Interviewer: What surface does the binder cover?

Designer: A largely hydrophobic patch on ribosomal silencing factor RsfS from a Deltaproteobacteria bacterium, where strands, helices and loops meet inside a partly charged rim. The structures and binding effects we discuss are plausible, but all are computed rather than measured.

Interviewer: The target sequence is MKNTQASLPSTELVLTCARAAIDKKANHSLIYEVGKLGAFTDYFLITSGASDRQVRAIADAIHRLGREKGMGHPKMEGFDEGRWVLIDFGSVVIHVFHDDIREFYDLESLWTDAPRLGIPAEYYASQGATSAASSSSSSSRA

The starting minibinder is MKKIKFSKEQIEELRELFLEIVKEGDDEIQDEVYKLIEELEDNEGDSKKLIKQIRKILKFIEKKFPEIFAKYFERFLIIMARAVE

The predicted pose of the binder on its target:
């Protein structure tokens, strides 16, 4: 069996995906510990982009981690449309939304009781970390 | 909501998913899921109203029946991601 596929803890896996999204200027990256709620996976990373092109760029960067970091070949849905891309690494599921679609579905309301995993501030260092949430939103509009 | 449309096929996939959930549930989950199935048939692609009802039932299942939630939620996500075309 693929014993080398289980070497990376799900915490490191989801944080690596978050870093890739932030490097692509994703908006509002959040990690929910959904495994504690009985979900089929340990973590959701929820993030978004302002355009279908940006959504696809974020999703592609995360998807390539499977090959580049030996994280396997994740299942991916919705990539071509760039509105809601689902990337499933098994222990971690990534949701890359277009901003409008994120607001419409509001799936995050299902997880209001879930603990969040903090994203290290240093991941935002290349973007001016002190105002990362606000700056990321402003940058996506500039 | 002109950007989000559910095709008849996608509505049928959701209906089949929720009917499977009904088969595994007790009386409480069956009552709530049958209400949703009626709304699926009545709403005919009013995606805004449909999303609200789906969120309501998912929150109910997640809180009361976490094993059923865990079993079916991935399939639900896949169906919904395709519906956003």
């Amino acid at each position: 069996m693929k014993n080398t596929q289980a070497s990376l803890p799900s915490t490191e896996l989801v944080l690596t995906c978050a870093r890739a999204a932030i490097d692509k200027k994703a908006n509002h990256s959040l990690i929910y510990e959904v495994g504690k709620l009985g979900a089929f996976t340990d973590y959701f990373l929820i993030t978004s982009g302002a355009s279908d092109r940006q959504v696809r760029a974020i999703a592609d960067a995360i998807h390539r981690l499977g090959r580049e970091k030996g994280m396997g070949h994740p299942k991916m849905e919705g990539f071509d449309e760039g509105r809601w891309v689902l990337i499933d690494f098994g222990s971690v599921v990534i949701h890359v939304f277009h901003d409008d679609i994120r607001e419409f579905y509001d799936l995050e309301s299902l997880w209001t009781d879930a603990p969040r995993l903090g994203i290290p501030a240093e991941y935002y260092a290349s973007q001016g970390a002190t105002s990362a949430a606000s700056s990321s939103s402003s940058s996506s509009r500039a | 909501m002109k950007k989000i449309k559910f095709s008849k096929e996608q509505i049928e996939e959701l209906r089949e998913l929720f009917l499977e959930i009904v088969k595994e549930g007790d009386d409480e989950i069956q009552d709530e899921v049958y209400k949703l199935i009626e709304e699926l048939e009545d709403n005919e692609g009013d995606s805004k109203k449909l999303i609200k009802q789906i969120r309501k039932i998912l929150k109910f299942i997640e809180k009361k029946f976490p094993e059923i939630f865990a079993k079916y939620f991935e399939r639900f996500l896949i169906i919904m991601a395709r519906a956003v075309e």

Each candidate makes swaps in the incumbent, the best binder so far. We begin with L77V+V84N.

Designer: Binder L77, in helix 4, rests against target F40, W84, L86 and H95, while loop residue V84 grazes target R83. Predicted stability is essentially unchanged, so the starting design stays. Valine keeps those partners except F40, and asparagine makes a backbone hydrogen bond to R83. A somewhat smaller hydrophobe seems tolerable at 77.

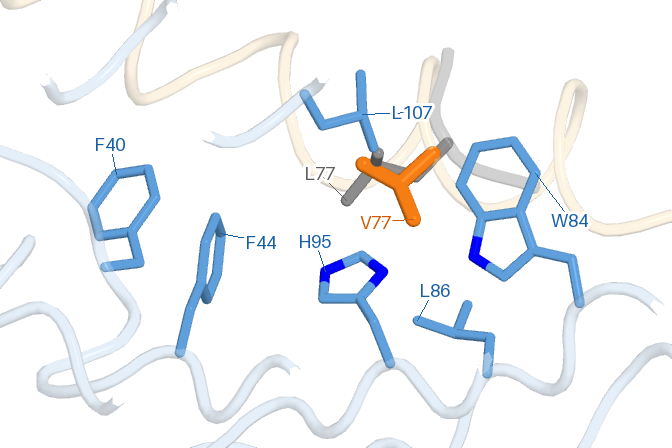
L77V near target F40, W84, L86 and H95, with the old side chain gray, the new one orange and target residues blue. Only one of the repeated predictions is pictured each time, with dashes for its possible hydrogen bonds; the discussion ignores those that don't recur across predictions.

Interviewer: What about L58R+R82W?

Designer: Binder L58, in helix 3, brushes target L110, and R82, in helix 4, brushes target E77. The pair is predicted to destabilize the complex and is dropped. No reliable binding arrangement emerges, so contacts cannot explain it. Charging a leucine position might disturb the binder's own core.

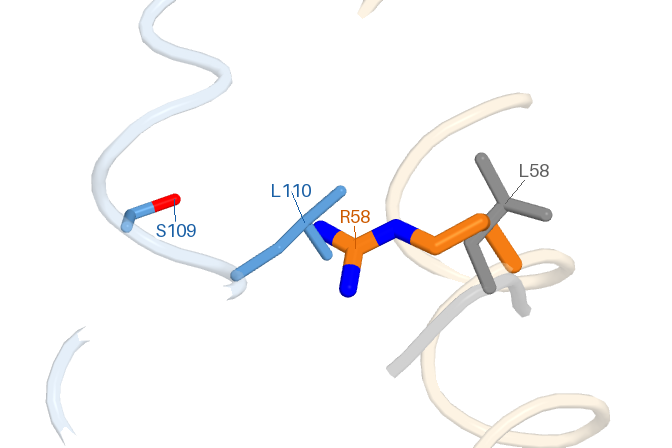
L58R overlaid on the incumbent's pose, beside target S109 and L110.

Interviewer: And L58P+F73N?

Designer: Besides L58, this replaces binder F73, which sits among target F40, F44, L110 and W111. The prediction is a destabilized complex, again with an uncertain pose, and neither swap stays. Proline disrupts helices and asparagine cannot fill an aromatic ring's space, so either could be responsible.

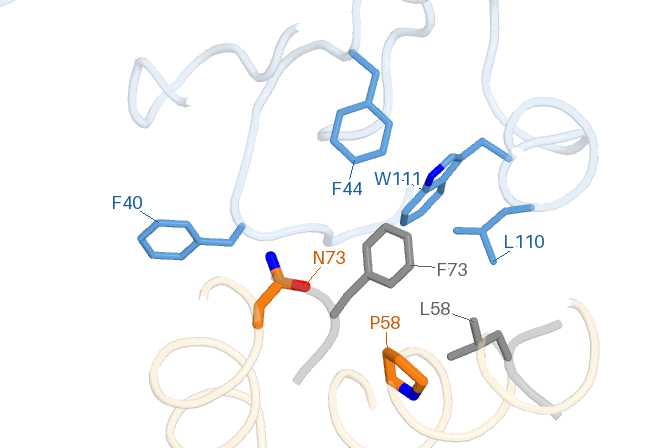
F73N and L58P with target F40, F44, L110 and W111.

Interviewer: How does R55K+A70N fare?

Designer: Binder R55, in helix 3, hydrogen bonds to the target's Y105 backbone and touches D106. A70, in helix 4, skims the target's G38 to F40 loop. Together the swaps are predicted to stabilize the complex, giving a new incumbent. Lysine keeps the Y105 bond, adds hydrogen bonds to S109 and the D106 backbone, and forms a salt bridge with D106. Asparagine bonds to the G38 and F40 backbones. Both plausibly help by satisfying exposed polar groups.

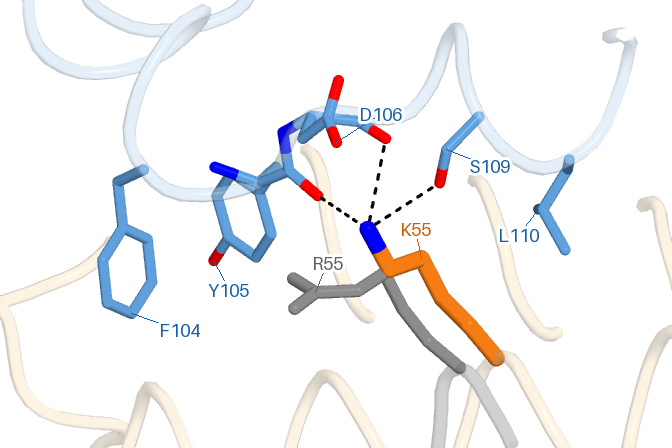
R55K with target F104, Y105, D106, S109 and L110.

Interviewer: Then M1K+M80F?

Designer: Binder M1 lies against target D100, and M80, in helix 4, against target W84 and Y105. This candidate is predicted to destabilize the complex and is set aside. Lysine hardly reaches D100, while phenylalanine keeps both aromatic partners. The lost terminal packing may matter, but the blame cannot be divided.

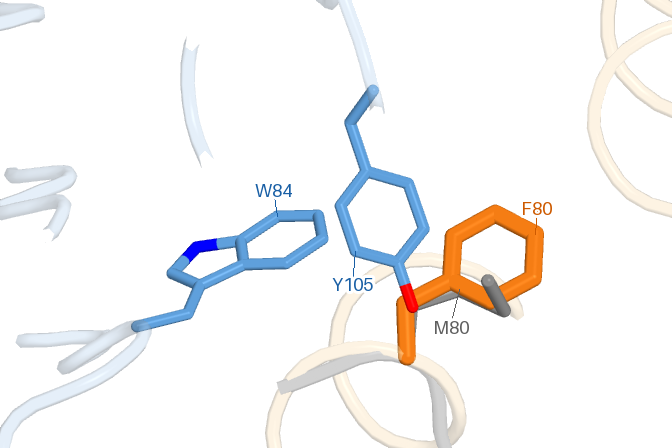
M80F beside target W84 and Y105.

Interviewer: What does E62R do alone?

Designer: Binder E62, in helix 3, has only a glancing contact with target L37. The swap is predicted to stabilize the complex and is carried forward. Arginine hydrogen bonds to the target's L110 backbone, lies against W111 and forms a salt bridge with D113. A long, positive side chain probably suits this acidic edge better than another negative charge.

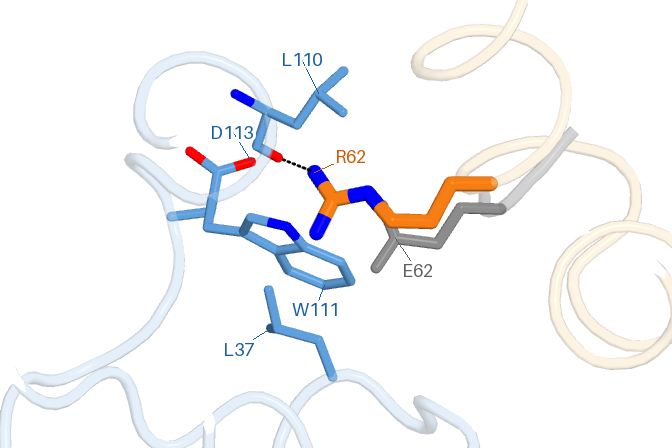
E62R with target L37, L110, W111 and D113.

Interviewer: And K48R?

Designer: Binder K48, also in helix 3, just reaches target F104. The predicted effect is neutral, so lysine remains. Arginine sits more fully against the ring, but binder V84 loses its packing on target R83, perhaps offsetting that.

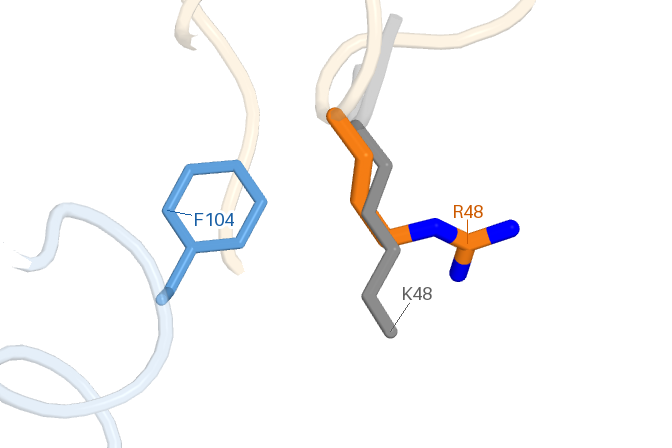
K48R beside target F104.

Interviewer: What happens with E74I+L77A?

Designer: Binder E74, in helix 4, touches target F40 and lies near the like-charged D88. L77 now contacts target F40, F44, W84, L86, H95 and L107. Destabilization is predicted, and the incumbent holds. Isoleucine makes only faint contacts, alanine retains just W84, and binder F73 loses F40 and L110. Hollowing out the hydrophobic center probably costs more than relieving the repulsion gains.

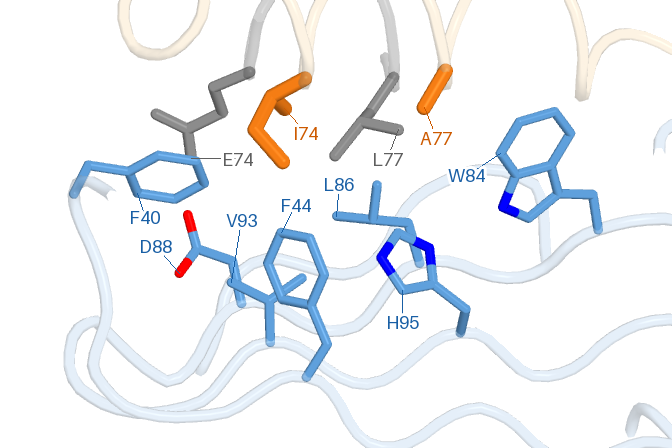
L77A and E74I with target F40, F44, W84, L86, D88, V93 and H95.

Interviewer: How about F73H+I78M?

Designer: Binder F73 occupies its hydrophobic pocket, and I78, in the same helix, leans on target E77. These swaps are predicted to destabilize the complex and are discarded. Methionine adds target L86, but histidine keeps only F40 and W111, losing F44 and L110. Its smaller, more polar ring likely fits the pocket less well.

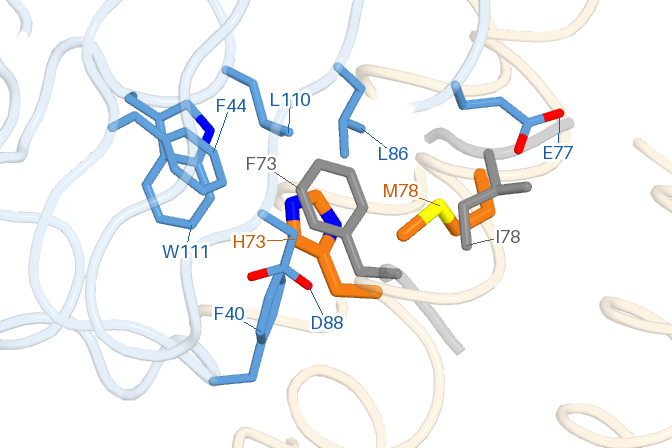
F73H and I78M with target F40, F44, E77, L86, L110 and W111.

Interviewer: And R62W+M80F?

Designer: Binder R62 engages target L110, W111 and D113, while M80 touches target W84 and Y105. The complex is predicted to be destabilized, so both stay as they are. Tryptophan rests on target L37, G38, A39 and W111 but gives up arginine's hydrogen bond and salt bridge, a plausible cost. F80 adds a backbone hydrogen bond to Y105, while binder L77 loses F40 and L107.

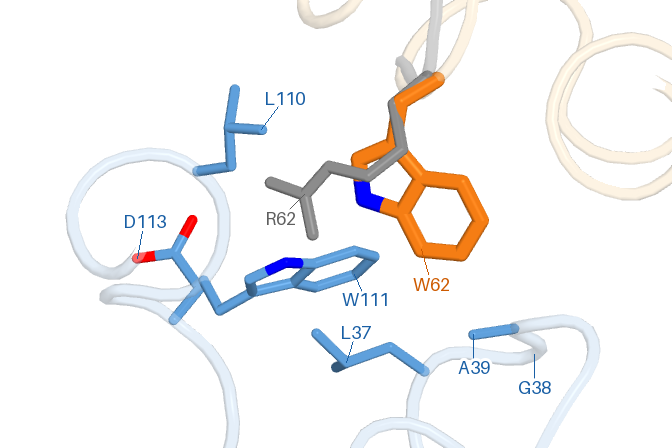
R62W with target L37, G38, A39, L110, W111 and D113.

Interviewer: What about M80F+A81M?

Designer: Binder M80 and A81 both meet target W84, and M80 also meets Y105. This pairing is predicted to stabilize the complex and becomes the incumbent. Phenylalanine keeps both partners and bonds to Y105 through its backbone, while methionine spans target E77, W84 and L86. Fuller coverage around W84 may explain it. M80F also appears in two losing candidates, so its effect seems to depend on its company.

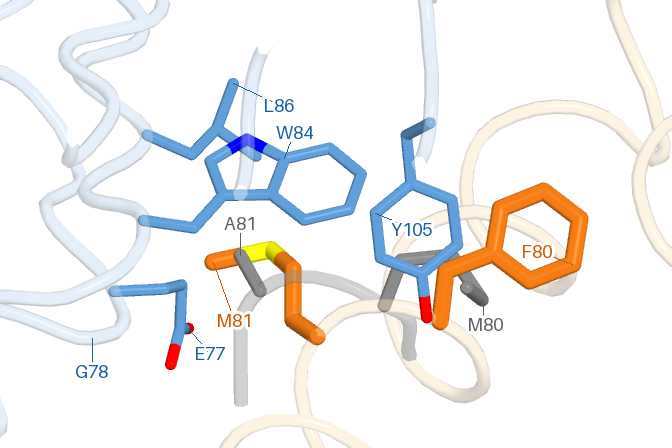
A81M and M80F with target E77, G78, W84, L86 and Y105.

Interviewer: Take I51V+R62Q+I78R+V84I.

Designer: Binder I51 touches target F104 and Y105, R62 holds its salt bridge, and I78 now lacks a consistent partner. V84 contacts target R83, I101 and Y105. Predicted stability hardly moves, and none is adopted. V51 keeps its partners, and Q62 keeps only W111. R78 forms a salt bridge with target E77, and I84 adds W84 but loses the backbone bond to R83. Gains and losses may cancel.

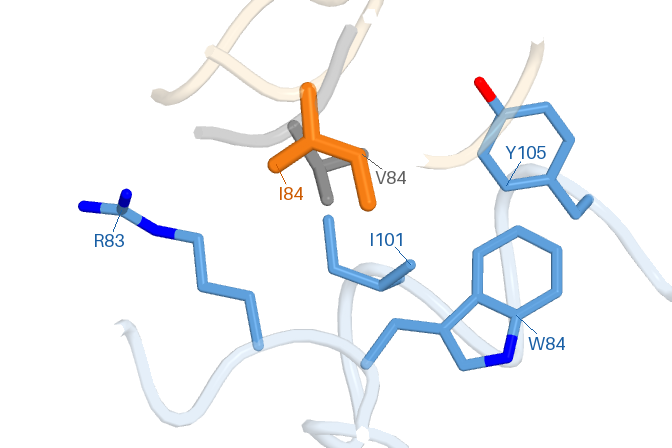
V84I with target R83, W84, I101 and Y105.

Interviewer: And V22A+I78R?

Designer: Neither binder V22, in helix 1, nor I78 has a persistent target contact. The complex is predicted to be about as stable as before, so the incumbent stays. Alanine remains off the interface, and arginine again pairs with target E77. An exposed salt bridge may gain little because water competes for both charges.

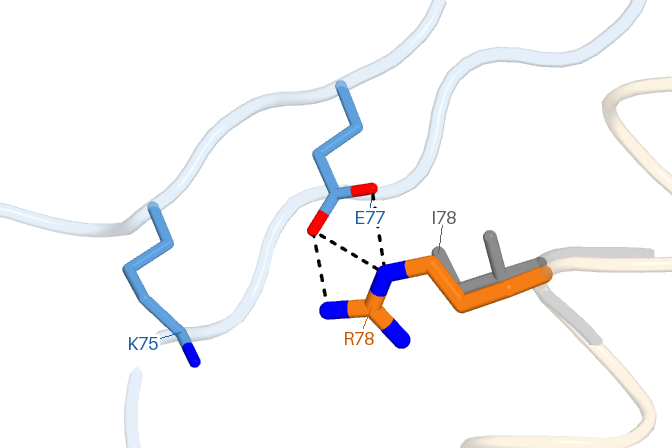
I78R near target K75 and E77.

Interviewer: What does K2H+V84I bring?

Designer: Binder K2, in the opening loop, has no regular partner, and V84 touches target R83, I101 and Y105. Stabilization is predicted, and both swaps are kept. Histidine nestles against target R83, H98 and I101, while isoleucine again adds W84. They may jointly close off this edge of the interface, though neither is tested alone.

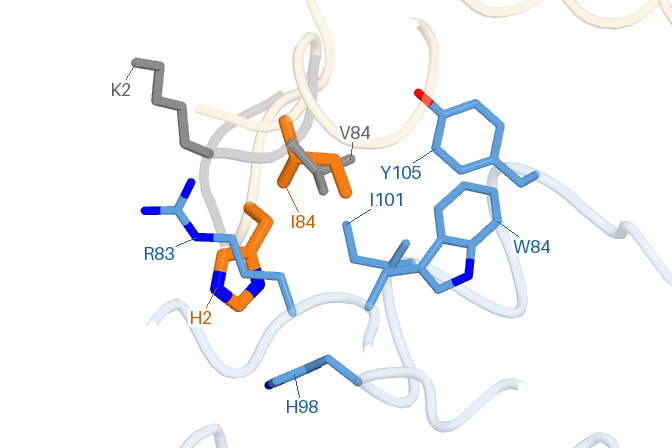
V84I and K2H with target R83, W84, H98, I101 and Y105.

Interviewer: And S47P+E67D?

Designer: Binder S47, at the start of helix 3, grazes target F104, and E67, in helix 4, has no lasting contact. No real change is predicted, and neither is retained. Proline settles against F104, while aspartate stays clear of the target. Helix starts often tolerate proline, which may be why it is accommodated here.

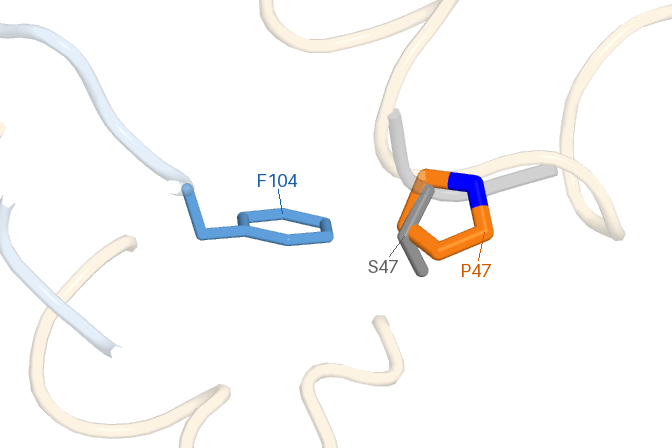
S47P beside target F104.

Interviewer: How does F69Y+F73I fare?

Designer: Binder F69, in helix 4, rests on target W111, and F73 on target F44, L107, L110 and W111. The pair is predicted to destabilize the complex severely and is rejected. Tyrosine trades packing for a hydrogen bond to W111, and isoleucine merely brushes F40. Binder R62 also loses W111. Vacating the pocket is the likely cause, since isoleucine is hydrophobic but lacks the ring's reach.

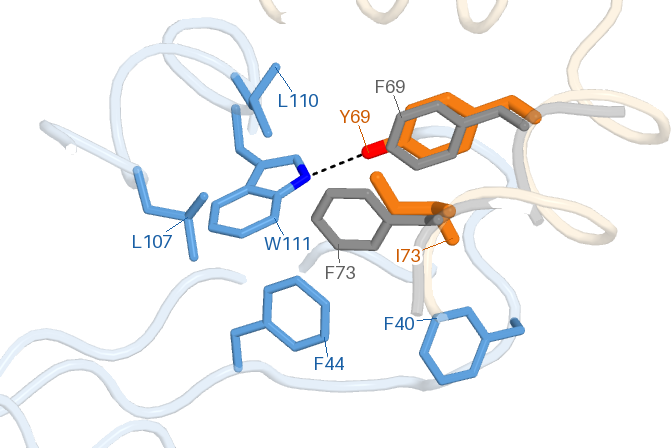
F73I and F69Y with target F40, F44, L107, L110 and W111.

Interviewer: What about L77M+M81V?

Designer: Binder L77 now touches target W84 and L107, and M81 touches target E77 and W84. A large destabilization is predicted, so the incumbent stands. Both replacements keep the same partners, leaving the drop unexplained by contacts. Valine's weaker preference for helices could contribute.

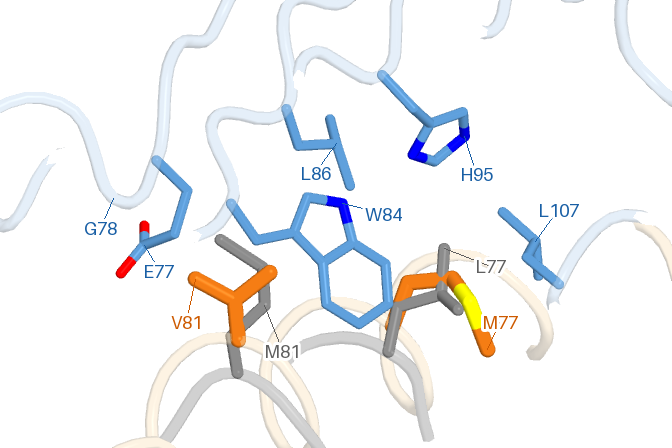
M81V and L77M with target E77, W84, L86, H95 and L107.

Interviewer: And I4V+L36V+F73Y+I78R?

Designer: Binder I4, in the opening loop, meets target I101, F104 and Y105. L36, in helix 2, has no settled contact, F73 fills its pocket, and I78 touches target E77. The set is predicted to stabilize the complex and takes over. V4 loses I101, V36 stays off the interface, and R78 pairs with E77. Tyrosine contacts target F40, F44, L110 and W111 and hydrogen bonds to W111. Keeping the ring while adding a polar bond is an appealing explanation, but no candidate isolates it.

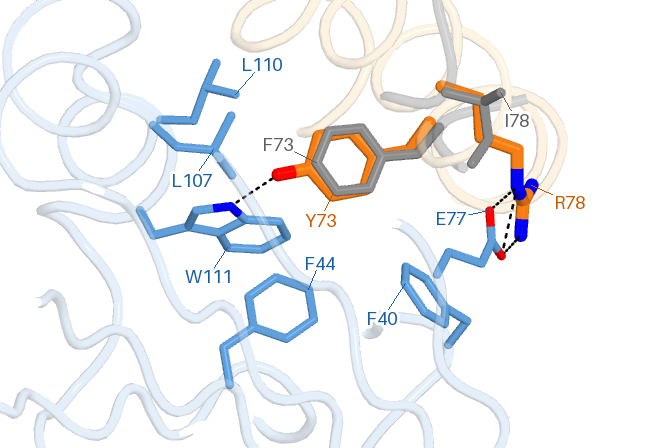
F73Y and I78R with target F40, F44, E77, L107, L110 and W111.

Interviewer: Which design is best overall?

Designer: That one. It is predicted to form a far more stable complex than the start, with a confidently modelled interface. Its sequence is MHKVKFSKEQIEELRELFLEIVKEGDDEIQDEVYKVIEELEDNEGDSKKLIKQIKKILKFIRKKFPEIFNKYYERFLRIFMRAIE

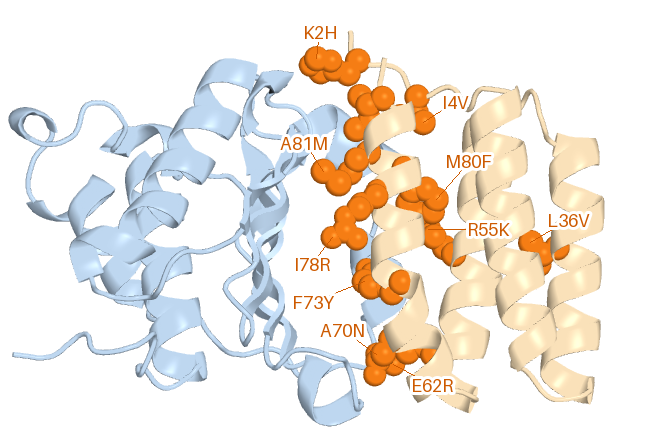
The final complex, with the target pale blue, the binder pale orange and side chains that differ from the start as orange spheres.

Interviewer: So what does this target want from a binder?

Designer: The predictions favor a well-filled hydrophobic center. Binder position 73 suits phenylalanine or tyrosine against target F40, F44, L110 and W111, with F69 alongside. Binder L77, F80, M81 and I84 cover target W84 and its neighbors, while V4 and I51 cover F104 and Y105.

At the rim, they favor binder K55 and R62, which pair with target D106 and D113 and bond to nearby backbone. Binder N70 suits the target's G38 loop, and H2 fits beside target R83 and H98.

They argue against smaller side chains at 73, alanine at 77, arginine or proline at 58, tryptophan at 62, and L77M+M81V. Each warning comes from paired swaps, so the individual blame remains an inference.